The target is a DUF6998 domain-containing protein from Alphaproteobacteria.

Target sequence: MSDDNAFRVRQILAEVRRLAVEYKALTGKPLGVTGEVAEHLAAEILGLDLADARSPGFDAIRTRDGRRERIQIKGRVIPRRNGASQRVGTIKRDAECDAVVLVLMDPDTFDALEIWEADMDAVRQRLAQPGSKARARGSLGVSEFRALAERIYP

Starting nanobody, numbered sequentially along the chain: QVQLVESGGGLVQAGGSLRLSCAASGYTFKILSMGWFRQAPGKEREGVAAMLWYSGRTLYADSVKGRFTISRDKGKNTVYLQMDSLKPEDTATYYCAAKVIRSDGTVSIHWGQGTQVTVSS

Here is the predicted structure of the unmutated complex.
């Protein structure tokens, strides 16, 4: 992505975040942009290269010491009310990726509040544990994901 | 099953140093984190230092920052705690702990037997 296009995309997403806040204030319902915002927040904060839309199974590349790490990115807003645990979006367990990143955002501003990262092999091992239809579908609870993961932001 | 073997405790004078070590062994598991907790008589067990295994990031209790250093040998599944500038209030039983995920997907915390550190004034 060219520098001019990258700058314009950042401007667009800043406006999308602002409009999503206004939409929620007017309708009481979230505008469904959490995943796209999470990907761009993770890329900006962690210095990741967002993947081509045709790249199955991962959302970003992290280059470290000449190695390319493939990252799936998940996003959730933190609920304002204490209640039932939230779930991380479906994780593509069969995808060729190295890590999963969870971006937890402010429900009113979409600012990134916490970012958590887990090794993909640990995620696969947890998802493979029998006794949960949700895990079989690739779903973990947020607290369950945190137990496998490390907070890398702030 | 996962076993933790601690060593390095003892009696030292205030201002002295000790180095603790803890090796994790057993069959198929991955370490998520390893670290040290301590408990003085009549007090609750408190966290001292932790090593996040994926990143290598370290965490410390405020009371030990700048005096204690946690380090690791990934190849030996071993964590170390270098304790410098020891104070009588550091006297406690020190426990190694490891959070692991096993091949069956179970996440569990395992504890060592504890090693006594006594700092005399």
């Amino acid at each position: 992505m060219s520098d001019d296009n990258a700058f314009r995309v950042r401007q667009i997403l800043a406006e999308v975040r602002r409009l999503a806040v206004e939409y929620k204030a007017l309708t009481g319902k979230p505008l469904g942009v959490t995943g796209e915002v999470a990907e761009h927040l993770a890329a900006e904060i962690l210095g990741l290269d967002l993947a081509d839309a045709r790249s199955p199974g991962f959302d970003a590349i992290r280059t470290r010491d000449g190695r390319r790490e493939r990252i799936q990115i998940k996003g959730r807003v933190i609920p304002r009310r204490n209640g039932a645990s939230q779930r991380v979006g479906t994780i593509k367990r069969d995808a060729e990726c190295d890590a999963v990143v969870l971006v937890l955002m402010d429900p009113d501003t979409f600012d990134a509040l916490e970012i958590w990262e887990a090794d993909m092999d640990a995620v696969r091992q947890r998802l493979a544990q029998p006794g949960s239809k949700a895990r079989a579908r690739g779903s973990l609870g947020v607290s369950e994901f945190r137990a496998l993961a490390e907070r890398i932001y702030p | 099953q996962v076993q933790l073997v601690e060593s390095g405790g003892g009696l030292v004078q205030a201002g002295g140093s000790l180095r603790l070590s803890c090796a994790a062994s057993g069959y198929t598991f991955k370490i998520l984190s390893m670290g040290w907790f301590r408990q003085a008589p009549g007090k609750e067990r408190e966290g001292v230092a932790a090593m996040l295994w994926y990143s290598g990031r370290t965490l410390y209790a405020d009371s030990v920052k700048g005096r204690f250093t946690i380090s690791r040998d990934k190849g030996k599944n071993t964590v170390y705690l270098q304790m410098d500038s020891l104070k009588p209030e550091d006297t406690a039983t020190y426990y190694c702990a490891a959070k692991v995920i096993r091949s069956d997907g179970t996440v569990s915390i395992h504890w060592g037997q504890g090693t006594q550190v006594t700092v005399s004034s």

All structures and binding outcomes described here are computed, not measured.

## Round 1: I101S and D104W

In the binder's CDR3, I101 packs against the target's helical residues A122 and R126, while D104 only grazes target Q129. Together, I101S and D104W are predicted to be strongly deleterious, and no reliable binding pose emerges. Serine offers less nonpolar surface and tryptophan adds bulk, so either could be responsible.

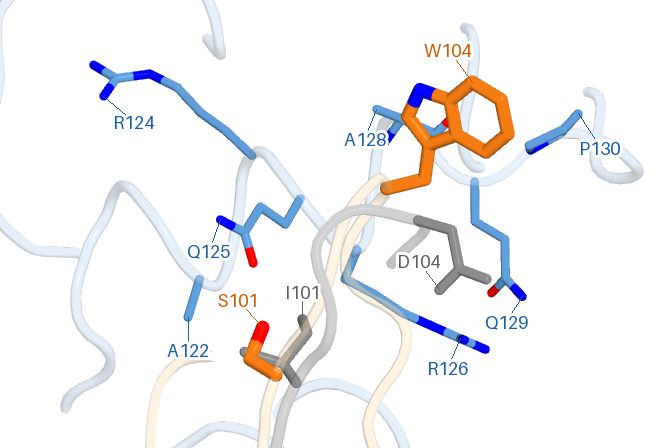
I101S and D104W overlaid on the earlier pose near target A122, R126 and Q129, with old side chains gray, new ones orange and target residues blue. Each close-up shows one of several predicted models, with close polar atoms joined by dashes; only those that persist from model to model count as bonds in the text.

## Round 2: D104V

D104V alone replaces the aspartate that brushes target Q129. The change is expected to hurt badly, leaving the binder's placement uncertain. So faint a contact does not explain the loss, though aspartate may support the loop's shape in a way valine cannot.

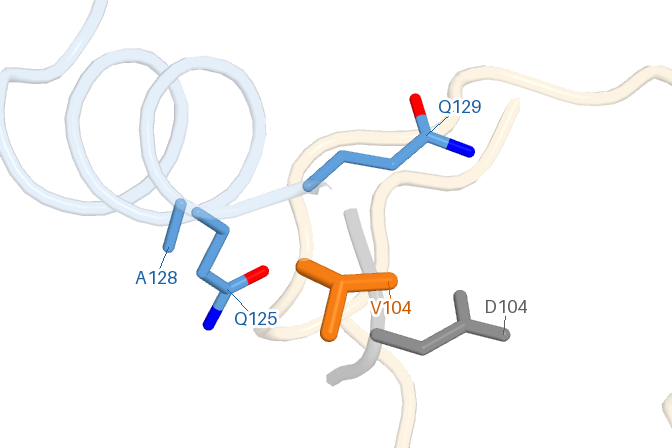
D104V overlaid on the earlier pose near target Q125, A128 and Q129.

## Round 3: S55V

S55, in the binder's CDR2, hydrogen bonds to E150 on a target strand. S55V is predicted to be highly deleterious, with no dependable pose. Valine cannot form a side-chain hydrogen bond, which probably makes it a poor fit among these charged residues.

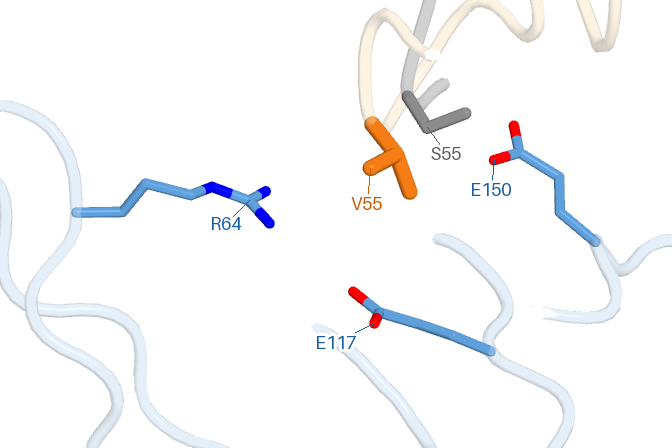
S55V beside target R64, E117 and E150.

## Round 4: D104G and G105A

Binder D104 lies at the edge of target Q129, and the backbone of G105 hydrogen bonds to target R126. Combining D104G with G105A is expected to hurt severely. The complex cannot be modelled with confidence, perhaps because moving the glycine alters which turns the loop can make.

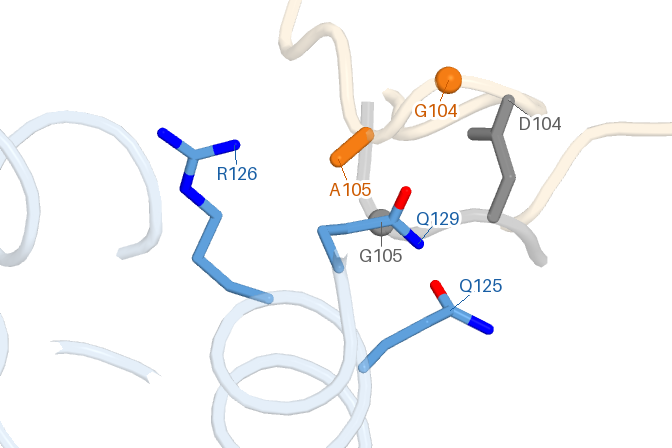
D104G and G105A near target Q125, R126 and Q129.

## Round 5: K99Y and D104I

K99Y replaces a CDR3 lysine that hydrogen bonds to the backbone of target A147, and D104I replaces the aspartate near target Q129. The pair is predicted to be deleterious and yields no trustworthy pose. Losing the lysine's bond may matter, but every variant lacking D104 has also fared poorly.

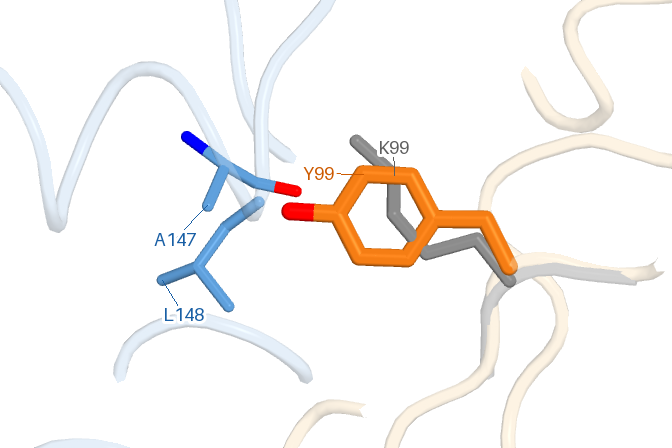
K99Y overlaid on the earlier pose near target A147 and L148.

## Round 6: K99I and R102L

Binder K99 bonds to the backbone of target A147, whereas R102 scarcely reaches target Q125. K99I with R102L is expected to hurt greatly, and the binder has no clear placement. Isoleucine's side chain cannot bond to a backbone carbonyl, although the leucine may share the blame.

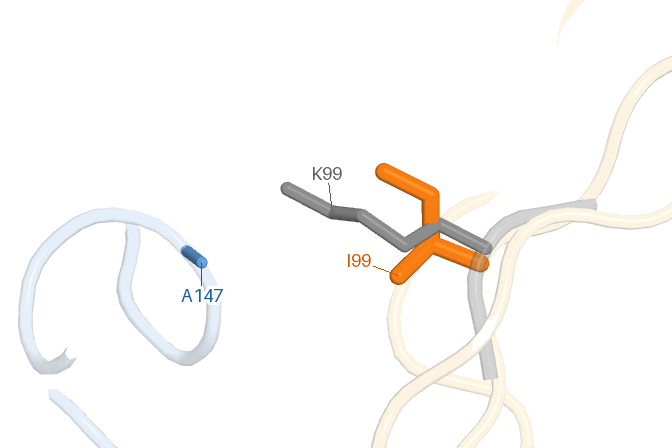
K99I overlaid on the earlier pose beside target A147.

## Round 7: R102S

R102S shortens the CDR3 residue that lightly touches target Q125. This change is predicted to be beneficial, and the variant replaces the starting design as the running best. Serine makes equally little contact, so the contacts leave the gain unexplained. A small polar residue may simply suit the loop better.

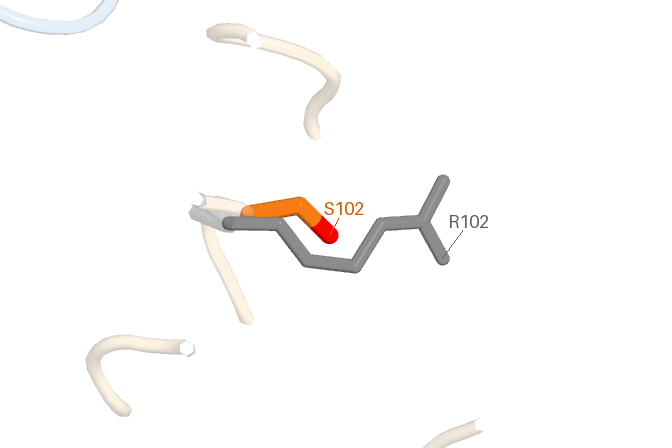
R102S, with no target residue close enough to be drawn.

## Round 8: R57K and I101L

In CDR2, R57 hydrogen bonds to the backbone of target R151, and in CDR3, I101 rests on target A122 and R126. Making R57K and I101L together is expected to hurt.

The pose shifts. K57 packs against target R62, R64, E117 and I152, bringing its positive charge close to both arginines, and L101 moves to target Q125. Binder L32 and S33 gain contacts with target L148 and E150, respectively, but binder Y54 loses its hydrogen bonds to target E117 and E150. Charge repulsion and altered packing are both plausible causes.

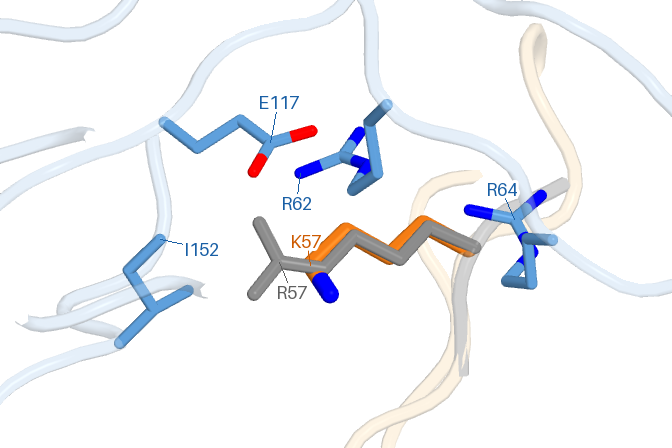
R57K near target R62, R64, E117 and I152, with the old binder overlaid on the new pose.

## Round 9: G105R

G105R adds a long, charged side chain where the binder's backbone bonds to target R126. The result is predicted to be strongly deleterious, and no convincing pose is found. Arginine may crowd the turn or repel R126.

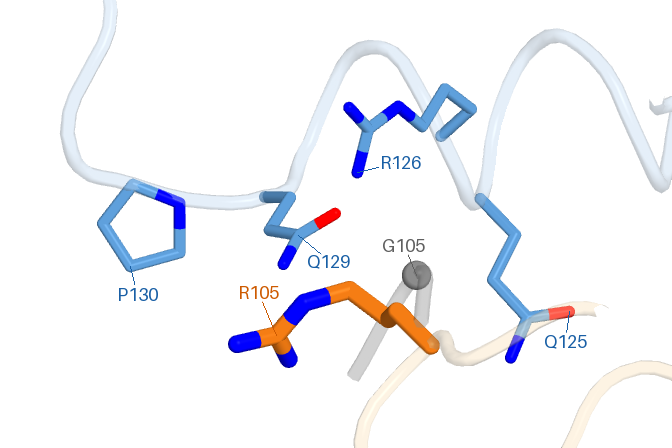
G105R near target Q125, R126, Q129 and P130.

## Round 10: L52M and I101L

CDR2 residue L52 packs on target E150, and I101 on target A122 and R126. L52M with I101L is expected to hurt. Methionine keeps the E150 contact, while leucine again trades A122 and R126 for Q125. Isoleucine's shape may fit this helix better, although I101L is not tested alone.

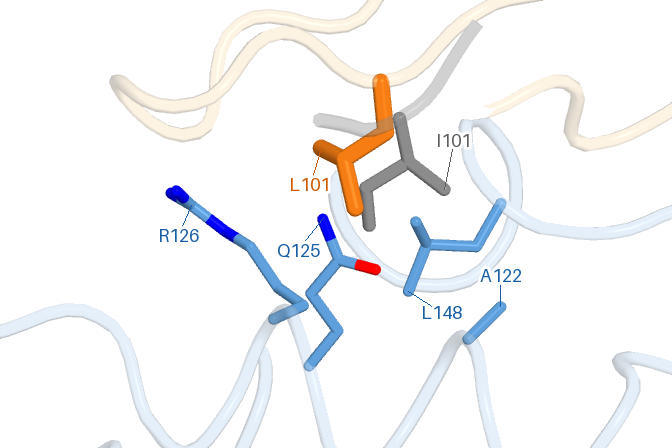
I101L near target A122, Q125, R126 and L148.

## Round 11: S55N

In the running best, S55 hydrogen bonds to target E150 through both its side chain and its backbone. S55N is expected to help greatly and is carried forward alongside R102S.

N55 bonds instead to target E69 and, through its backbone, to target R64. In CDR1, K30 gains a salt bridge to target D119, L32 packs on L148, and S33 bonds to E150. Binder Y54 gives up its E150 contacts and its packing on E117. Asparagine, polar like serine but longer, seems to permit an arrangement that engages more of the target.

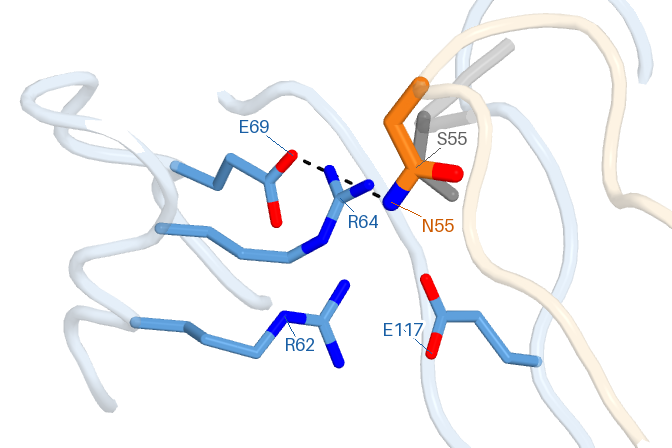
S55N near target R62, R64, E69 and E117, with the old binder overlaid on the new pose.

## Round 12: S103E

Binder S103 skims target Q125 and Q129. S103E is predicted to be neutral, and the running best stands. Glutamate touches the same residues just as lightly, which may explain the tolerance. Binder K99 gains a bond to the backbone of target R146, without evident benefit.

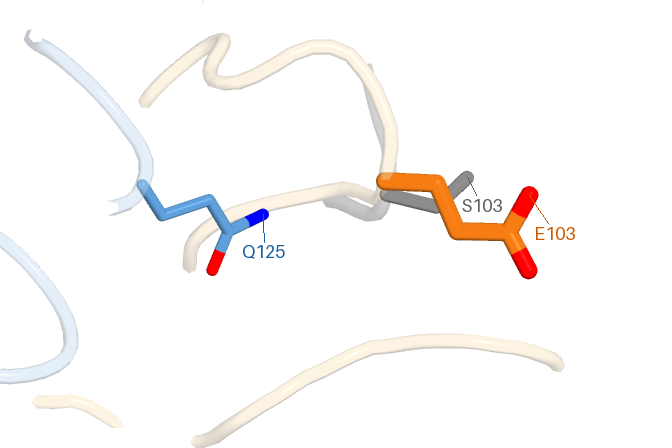
S103E near target Q125.

## Round 13: L59I and G105F

L59, in CDR2, packs on target I152, while G105 now only grazes target Q125, R126 and Q129. L59I with G105F is predicted to be deleterious. Isoleucine keeps the I152 contact and phenylalanine packs on Q125 and Q129, but binder S102 loses a backbone bond to Q125. The ring may displace the loop, though L59I could also contribute.

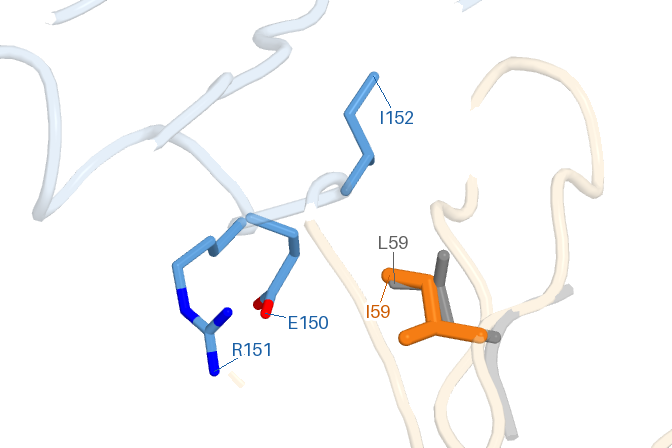
L59I beside target E150, R151 and I152.

## Round 14: T106P and V107A

In CDR3, T106 has no consistent contact with the target, and V107 packs on target A147 and L148. T106P with V107A is expected to help, and both changes enter the running best.

P106 brushes target R126 and Q129, while A107 retains valine's partners. Binder K30 gains packing on target A122, and I101 on R126. Binder K99 switches its bond from the backbone of target A147 to that of R146. Proline may stiffen the loop and alanine may let it sit closer, but their effects cannot be separated.

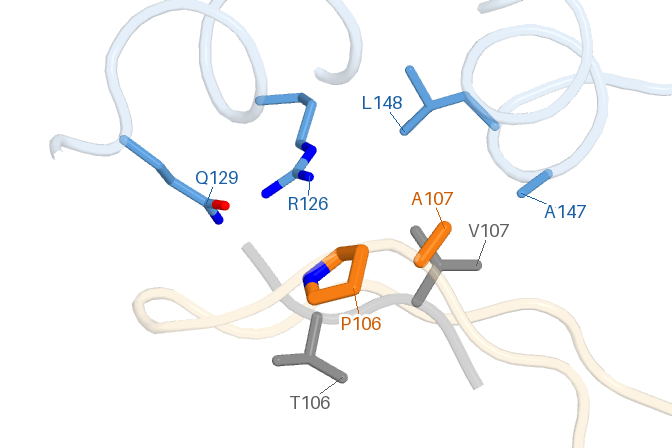
T106P and V107A near target R126, Q129, A147 and L148.

## Round 15: Y54R

CDR2 residue Y54 hydrogen bonds to target R62 and E117 and packs on target A99 and D119. Y54R is predicted to be highly deleterious. Arginine still packs on D119 and forms a salt bridge with target D121, but drops the other contacts. Binder K30 loses its hold on target D119 and A122, and N55 exchanges target E69 for E117. One new salt bridge apparently cannot replace the network around the tyrosine.

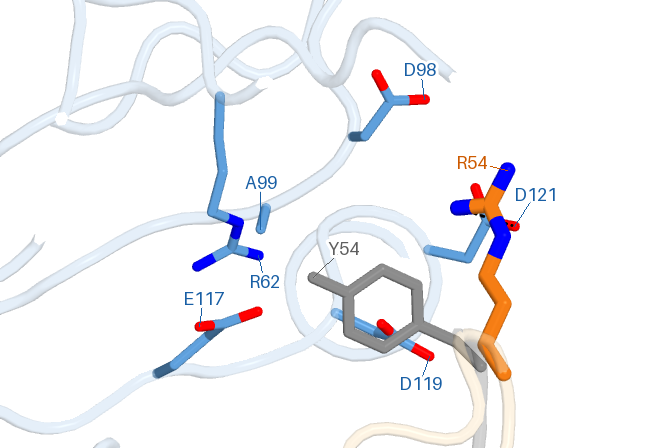
Y54R among target R62, A99, E117, D119 and D121.

## Round 16: L32S

L32, in CDR1, packs against target L148. L32S is expected to hurt substantially. Serine hydrogen bonds to the backbone of L148, while binder K30 loses target A122 and I101 shifts from target R126 to A122. The polar bond is probably a poor substitute for burying two leucines against each other.

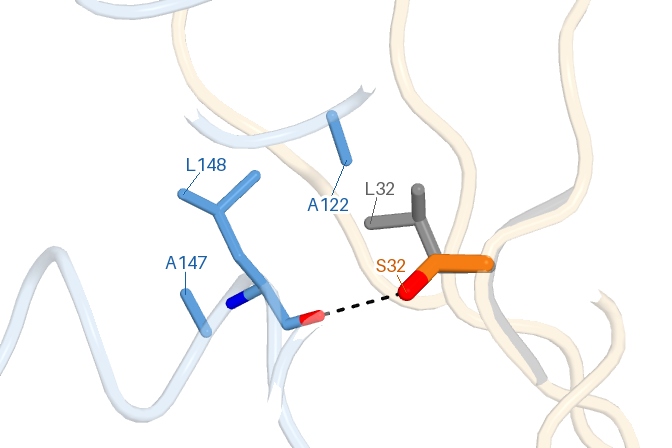
L32S near target A122, A147 and L148.

## The final design

The best design overall carries S55N, R102S, T106P and V107A. It is predicted to bind far better than the starting nanobody, with a confidently modelled interface.

Final sequence: QVQLVESGGGLVQAGGSLRLSCAASGYTFKILSMGWFRQAPGKEREGVAAMLWYNGRTLYADSVKGRFTISRDKGKNTVYLQMDSLKPEDTATYYCAAKVISSDGPASIHWGQGTQVTVSS

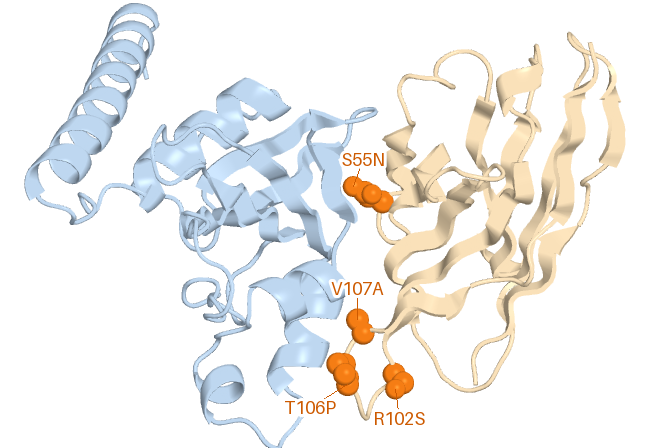
The final complex, with the target pale blue, the binder pale orange and side chains that differ from the start as orange spheres.

## What this target wants

Against the target's charged strands, the predictions favor polar side chains: binder Y54 bonding to R62 and E117, N55 to R64 and E69, and S33 to E150. Binder K30 and R57 supply salt bridges to target D119 and E117, while L52 and L59 pack on the same strands.

Against the helices, they favor nonpolar packing, with binder L32 and A107 on target L148 and I101 on target R126. Binder K99 bonds to the backbone of target R146 and A149. The CDR3 tip meets target Q125 and Q129 through the backbone of S102, S103 and G105, and does best with serine at 102, glycine at 105 and the P106–A107 pair.

The single changes predicted to hurt most put valine at binder position 55 or 104, arginine at 54 or 105, or serine at 32. The predictions also favor keeping K99 and I101, although these are changed only in combination with other residues.